Reshaping a nanobody against phosphinothricin acetyltransferase

The surface covered by this nanobody had a varied chemistry: an exposed loop rich in aromatic side chains, a stretch of sheet bearing tyrosines, and a charged patch beside a helix. It belonged to phosphinothricin acetyltransferase from an Anaerolineae bacterium.

Target sequence: MTAAEQHSFSLQAQVRFRTAIREDLPKLEWGGEYLHFRRVFQRTYEEQIAGDRLMLVADFNGFPIGQIFIQLQSLDRMFWDFRKRGYFYSLRVMEPFRGLGLGTALLEEAESILQERNYHMVTIAAAKENARARRLYERCGYRVVSEDAGRWSYIDHEGVTRYVHEPCWILEKNLRPPR

Starting nanobody sequence: EVQLLESGGGLVQAGDSLRLSCAASGRTDRIVVMGWFRQAPGKEREFVAAIKWSSGSTYYADSVKGRFTISRDNAKNTVYLQMNSLKPEDTAIYYCAAARASDYYDTPIQYYKIYWGQGTQVTVSS

In silico complex, binder last:
Amino acid sequence: MTAAEQHSFSLQAQVRFRTAIREDLPKLEWGGEYLHFRRVFQRTYEEQIAGDRLMLVADFNGFPIGQIFIQLQSLDRMFWDFRKRGYFYSLRVMEPFRGLGLGTALLEEAESILQERNYHMVTIAAAKENARARRLYERCGYRVVSEDAGRWSYIDHEGVTRYVHEPCWILEKNLRPPR
Amino acid sequence: EVQLLESGGGLVQAGDSLRLSCAASGRTDRIVVMGWFRQAPGKEREFVAAIKWSSGSTYYADSVKGRFTISRDNAKNTVYLQMNSLKPEDTAIYYCAAARASDYYDTPIQYYKIYWGQGTQVTVSS
């Protein structure tokens, strides 16, 4: 028996995966950490209503503690085959809830949604500086197939265009592998 | 957005030719590829042919190579499918498709939105 004795208790928590509702949008700013994405969230939600995107959230007691967004109509690299391809982006887990497998669970739920909709392939990007994300995706069956300069932009909460340059790996997964 | 209007379908005999047209209107300024798909009753929609808008490079399904030719008229934002030596198995609804690059780069990689026409029926009798 070690000299130290610990006092502990177990806490059961249930996390529910669902698509976002309008009331989630201010909450996804996570206390201001993502204030600059306010208009991005609003635009993404509008495109969810239109059927072009999905905002999947991990709901803890009515609060979204994690997210992954899905572009439902995307053609990348394999343009001439016009296969149904999904694109995952904005995978985030609120800092206190990291390291519990929630990122993997969000990714797997998003894949299940695409599989139910008969998607063949899905793409995700991993910043080259974020080796942890790349390892997560590779463990989930994604393979690096190319790279991208990661140049993109958004309109922030004040209406200012912001530019991002984040070199990344492009990974793909076949959702309907051959037998 | 982008509207696609197909024309040129009809009923023909095996061995005949047809020419399909698809005119794009609306926000056509960032279309990168147009093409044709077809769907026979009870089957999934399948690729037929595509043409890259800027380069003119063409792509064909194996089942139509040598018989079908895709072409474009950039001034009219129109793509054509010349279908020669038609067979009964070519019977399907033919859909025009266009991919347009997004005006917004609000995702980490570029994506293209696909627009579909309403389709035009081609029937090839034996």

Every structure described here, and every gain, loss or lack of effect, was estimated by computation and not measured. Residues are numbered sequentially along each chain, not by an antibody scheme.

At the start, the nanobody's framework and its binding loops (CDRs) gathered around target F79, W80 and F82. The long CDR3 also reached target Y87, Y89 and W152 and formed salt bridges with target R43, D52 and R53. Each step introduced mutations into the best design so far, called the template, and was judged against it. Mutations always refer to the nanobody.

1. D106N gave a poorer predicted binder. In CDR3, the aspartate had formed salt bridges with target R43 and R53. Asparagine has a similar shape but no charge, so the loss of that attraction may have mattered in this starting sequence. The variant could not be placed reliably on the target, and the template was kept.

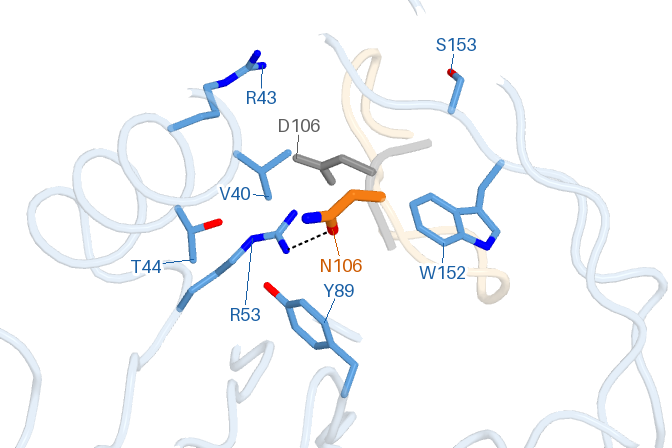
Binder mutation D106N, with the old side chain in gray, the new one in orange, and target residues including R43, R53 and W152 in blue. Dashes in these pictures mark polar contacts in a single prediction; a bond that most other predictions lack is treated as absent in the text.

2. With T107S and I114T together, predicted affinity decreased. Both sat in CDR3, where T107 had rested against target Y87 and Y89, and I114 against target L75 and F82. Each replacement offered less nonpolar surface, but there was no dependable model of the new complex, and neither could be blamed individually.

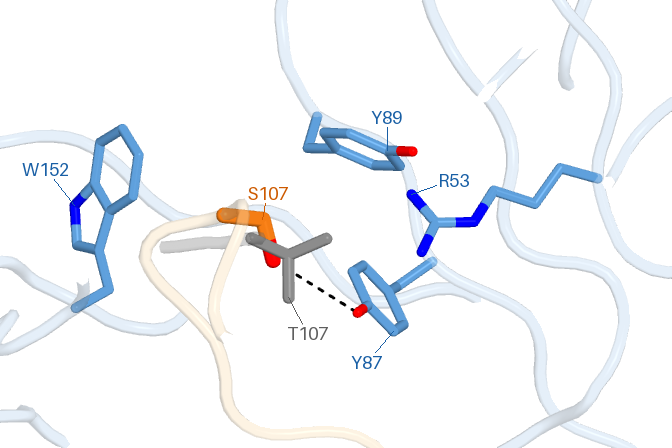
T107S beside target R53, Y87, Y89 and W152.

3. The CDR3 pair A97F and P108L was predicted to impair binding. The small alanine had touched target F82, while the proline had lain against target Y89 and W152. Larger side chains might have crowded either site, although the variant's position was too uncertain to show this.

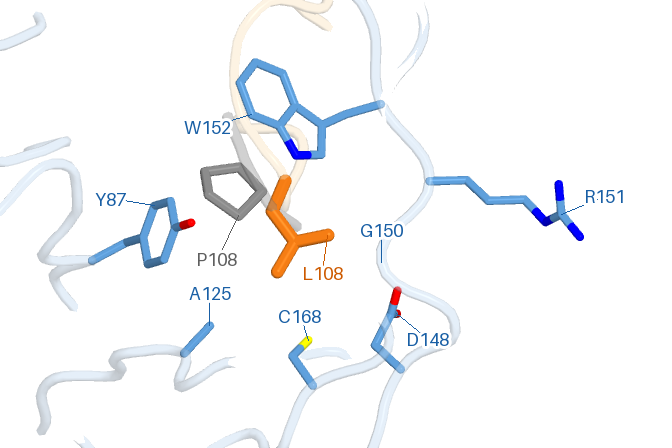
P108L among target Y87, D148, W152 and C168.

4. P108S alone lowered predicted affinity. Serine replaced the ring that had met target Y89 and W152 with a small polar group, and no trustworthy arrangement emerged. Proline also restricts the backbone, so it may have helped hold CDR3 in shape. The starting design remained the template.

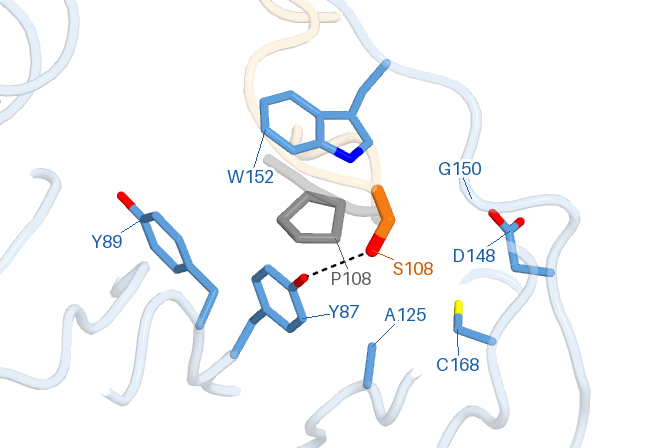
P108S with target Y87, Y89, D148 and W152.

5. T107S and Y112L together made a far better predicted binder. Threonine 107 had leaned on target Y87 and Y89, whereas serine hydrogen-bonded to target Q71. Further along CDR3, leucine 112 kept the tyrosine's contacts with target L75 and F79, added Q73 and S74, and formed a hydrogen bond from its own backbone to that of Q73. The smaller side chain may have let the two chains draw closer. Elsewhere, binder V33 reached target W80, binder K52 bonded to the backbone of target R77, and the backbone of binder I109 bonded to target Q71. This step could not divide the credit, and both mutations entered the template.

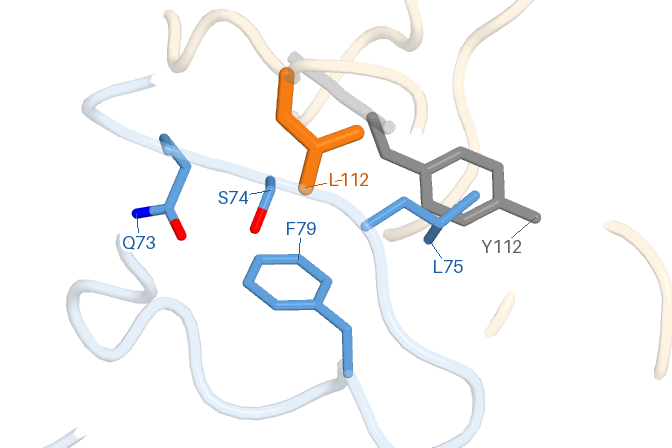
Y112L beside target Q73, S74, L75 and F79.

6. D103W was predicted to destabilize the complex severely. This CDR3 aspartate had only grazed target R43, so its direct contacts hardly explained so large a loss, and the tryptophan variant had no reliable placement. A negative charge near that arginine may have been useful even at a distance.

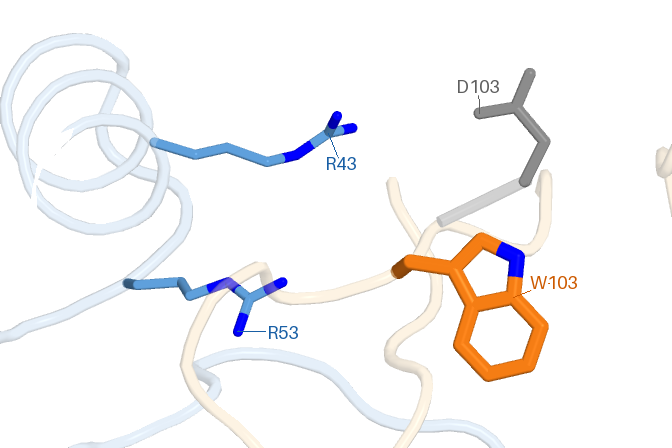
D103W, laid onto the earlier design's pose, with target R43 and R53.

7. After L112W, predicted affinity was much lower. Leucine had fitted against target Q73, S74, L75 and F79 while making its backbone hydrogen bond. Tryptophan is also hydrophobic, but its broad ring system was probably too large for that fit. Its own contacts could not be established.

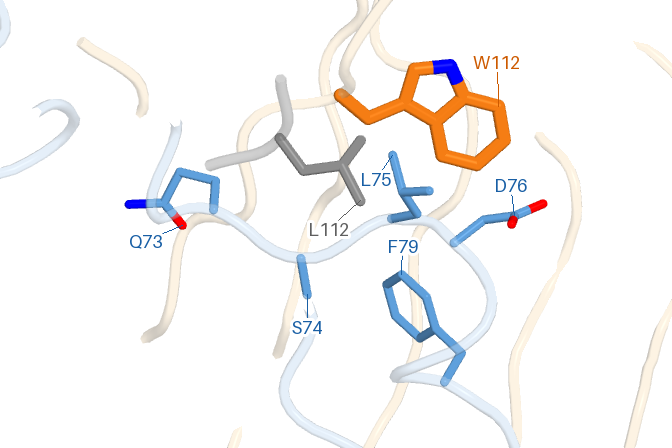
L112W with target Q73, S74, L75, D76 and F79.

8. Y111S was predicted to improve binding. The CDR3 tyrosine had hydrogen-bonded to target E47 and lain against E47, D52, R53 and Q71. Serine kept only the contact with Q71, to which its backbone now made a hydrogen bond. Perhaps removing a bulky ring from among charged residues let the loop settle more comfortably. The template now carried S111.

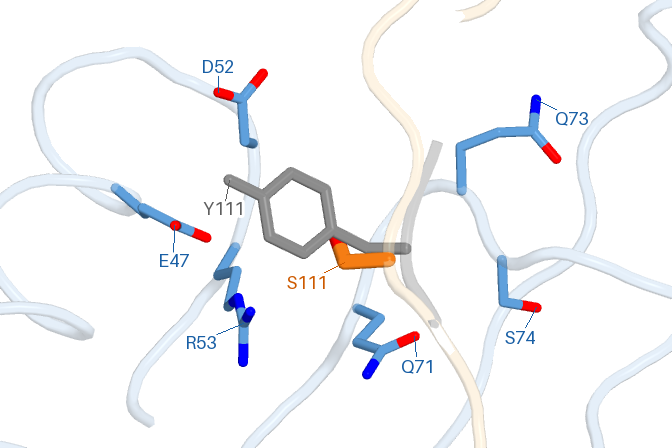
Y111S among target E47, D52, R53 and Q71.

9. Y105Q left predicted affinity essentially unchanged. Tyrosine at this CDR3 position had only brushed target W152 and S153 in the template, and glutamine was just as loosely associated with those residues and R151. Neither side chain seemed to contribute much, and the mutation was not adopted at this step.

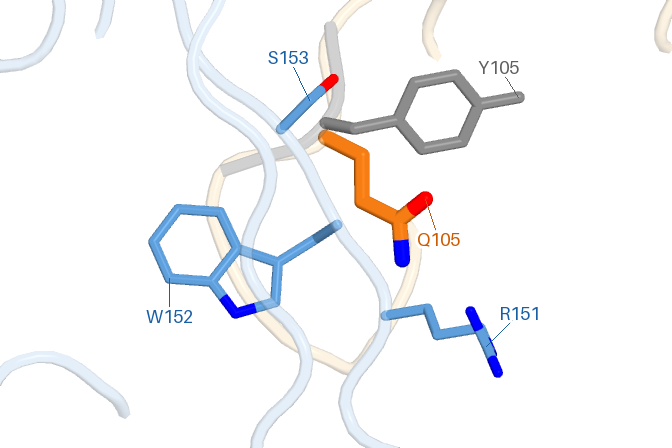
Y105Q beside target R151, W152 and S153.

10. Combining Y105Q with D106N increased predicted affinity. Glutamine 105 stayed at the margin, while residue 106 exchanged its salt bridge to target R53 for contact with target W152. Binder D103 gained a salt bridge to target R43, and binder S107 and P108 picked up target Y87 and D148, respectively. The hydrogen bonds from binder S107 and S111 to target Q71 disappeared. Since Y105Q alone had been neutral, D106N appeared to make the difference, at least alongside Q105. It had been unfavorable in step 1, which suggested that the surrounding loop determined whether this charge was worth keeping. Both mutations joined the template.

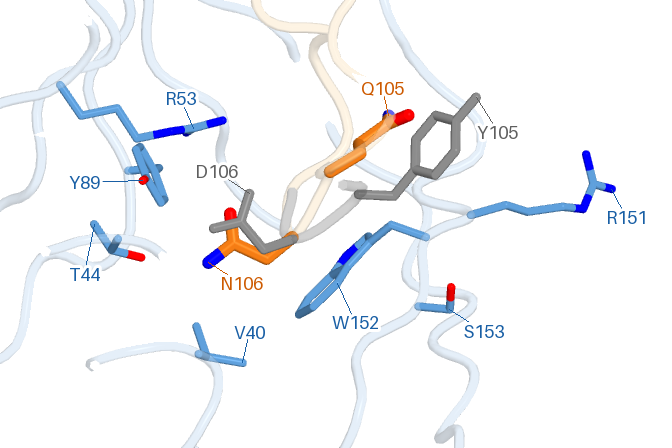
D106N and Y105Q with target R53, Y89, R151, W152 and S153.

11. L112Y, a return to the original residue, produced a far poorer predicted binder. Tyrosine retained only target L75, losing Q73, S74, F79 and the backbone hydrogen bond. The whole nanobody shifted: its V33 moved from target W80 and F82 to L75, and its framework residues F37 and F47 met target F79. This reversal supported an important role for leucine in the gain at step 5.

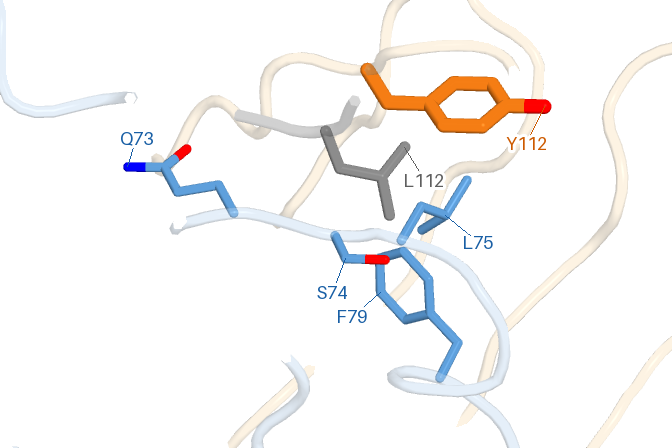
L112Y alongside target Q73, S74, L75 and F79.

12. P108I with Q110N sharply decreased predicted affinity. In the template's CDR3, proline had touched target D148 and C168. Glutamine had rested on target L75, and its backbone had hydrogen-bonded to target Q71 and the backbone of L75. A change in loop shape could have disturbed all of these, but the new complex was too uncertain to interpret, and the two effects could not be separated.

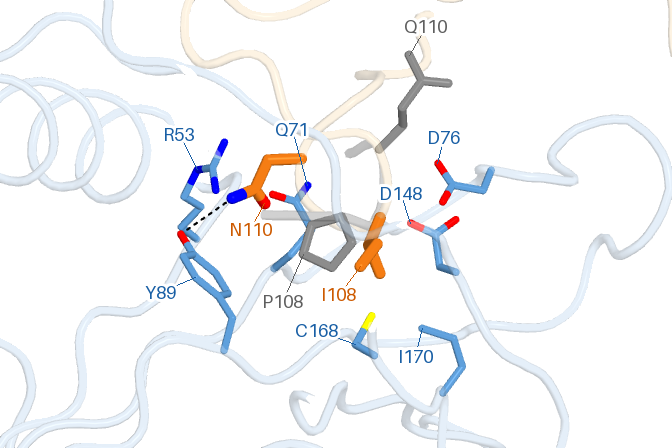
P108I and Q110N with target Q71, D76, D148 and C168.

13. D103Y was predicted to impair binding greatly. By now the aspartate formed a salt bridge with target R43, which an uncharged tyrosine could not replace. No convincing binding geometry was found. As with tryptophan in step 6, the cause could have been lost charge, added bulk or both.

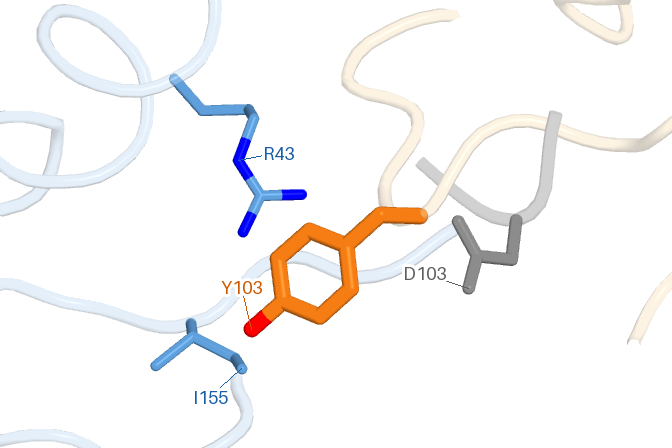
D103Y with target R43 and I155.

14. With Y59A and P108M, predicted affinity was far lower. In CDR2, alanine gave up the tyrosine's contact with target W80. Methionine kept the proline's partners, target D148 and C168, and extended to A125, G150 and W152. Binder S107 regained its bond to target Q71, but binder K52, A99 and D103 lost their links to target R77, F79 and R43, respectively. Broader local contact thus came with losses across the interface, though neither mutation was tested alone.

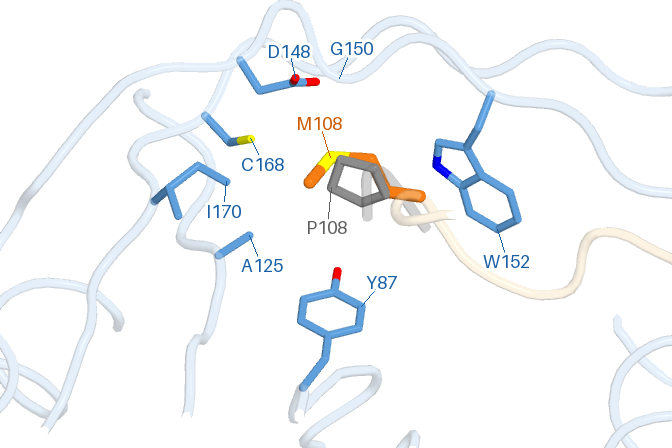
P108M among target A125, D148, G150, W152 and C168.

15. Y59F was predicted to destabilize the complex strongly. Phenylalanine lacks only the tyrosine hydroxyl, and its ring still lay against target W80. Binder F37 gained target D81, but binder V33 lost target W80, binder A99 lost target F79, and binder K52 no longer bonded to target R77. The hydroxyl may have helped organize its neighbors, although the contacts at position 59 itself did not explain the result.

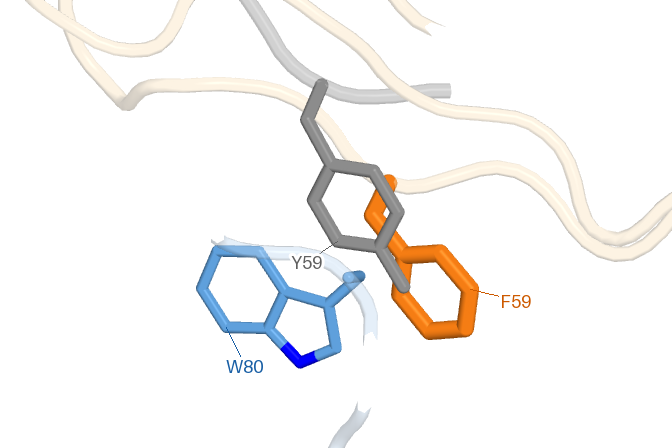
Y59F beside target W80.

16. Y104D and L112I yielded a much poorer predicted binder. In CDR3, Y104 had hydrogen-bonded to target T44 and the backbone of V40 while lying against R43, E47 and R53. Aspartate could hardly span that surface, and might have been repelled by E47. Isoleucine branches closer to the backbone than leucine and could have disturbed the bond to target Q73. Without a reliable structure or separate variants, both explanations stayed tentative.

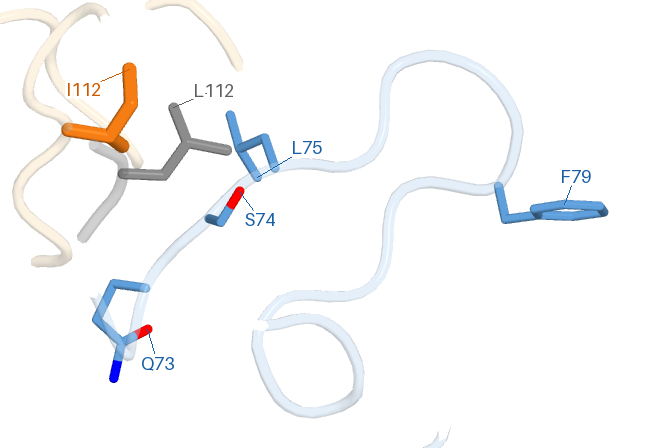
L112I next to target Q73, S74, L75 and F79.

17. S102T plus S107L caused a large decrease in predicted affinity. Serine 102 in CDR3 had only skimmed target R43 and E47, and threonine made no consistent contact. Leucine 107 kept target Y87 and Y89 and added Q71. Binder N106 gained a hydrogen bond to target R53, but binder D103 lost its salt bridge, and binder K52 and Y104 lost their bonds to the target backbone. The bulkier leucine may have displaced the loop, though S102T could also have contributed.

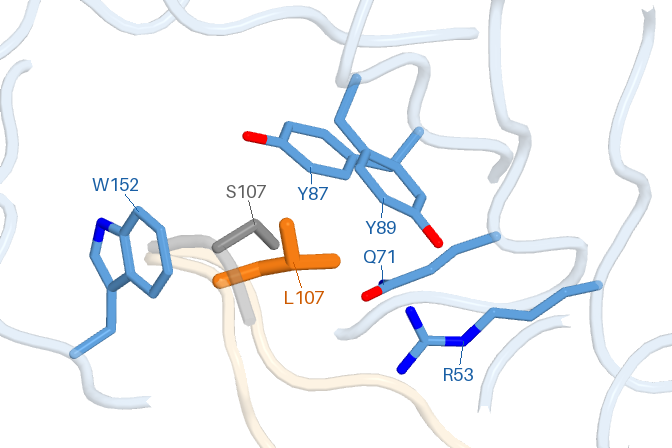
S107L among target R53, Q71, Y87, Y89 and W152.

18. I109L made predicted affinity much lower. Leucine preserved this CDR3 position's backbone bond to target Q71 and its contact with Y87, and also reached S74. Binder Q105, N106 and S107 gained interactions, but binder V33 lost target W80, binder P108 lost target D148, and the backbone of binder Q110 lost its bond to target Q71. Merely moving a side-chain branch seemed to rearrange the interface, and the template kept its isoleucine.

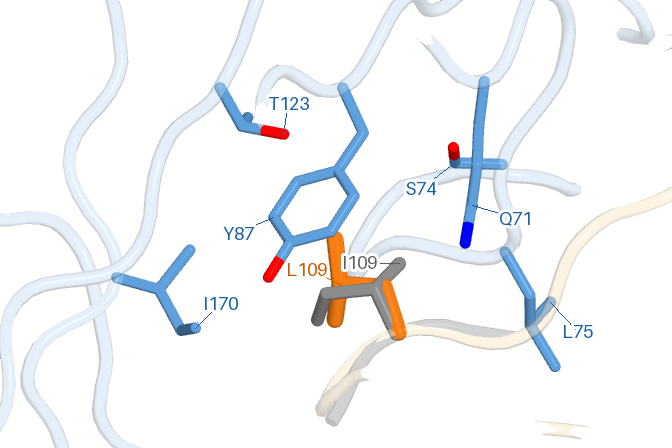
I109L with target Q71, S74, L75, Y87 and I170.

The best design overall was the template from step 10. It carried Y105Q, D106N, T107S, Y111S and Y112L, all in CDR3, and was a far better predicted binder than the starting nanobody, with a confidently modelled interface.

Final sequence: EVQLLESGGGLVQAGDSLRLSCAASGRTDRIVVMGWFRQAPGKEREFVAAIKWSSGSTYYADSVKGRFTISRDNAKNTVYLQMNSLKPEDTAIYYCAAARASDYQNSPIQSLKIYWGQGTQVTVSS

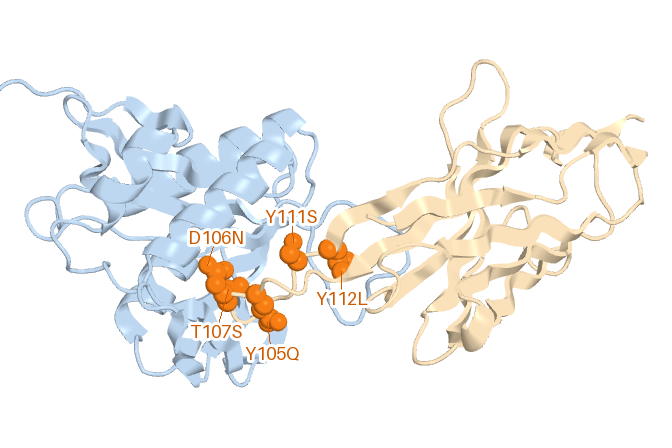
The whole final complex, with the target in pale blue, the binder in pale orange, and the side chains that differ from the start as orange spheres.

What did this target want from a binder? The predictions favored a largely hydrophobic cradle for target F79, W80 and F82, built from binder V33, F37, F47, Y59, A97, A99 and I114, with binder K52 bonding to the nearby target backbone. At position 59 they favored the complete tyrosine, hydroxyl included. They also favored bringing the backbone of binder I109, Q110 and L112 close enough to hydrogen-bond with target Q71, Q73 and L75. That arrangement went with isoleucine at 109, a small serine at 111 and leucine at 112.

Toward the helix, the preferred design placed an acidic D103 against target R43 and an aromatic, hydrogen-bonding Y104 by target T44, while its basic K113 paired with target D52. It had a small S107 over target Y87 and Y89, and proline at 108. Position 105 accepted tyrosine or glutamine, whereas neutral N106 was favored only in the remodelled loop.

The predictions argued against aromatic residues at 103 and 112, and against every variant that replaced P108, although most of those carried another mutation. They also warned against treating conservative swaps as safe: Y59F and I109L each preserved their local contacts, yet both cost a great deal of predicted affinity.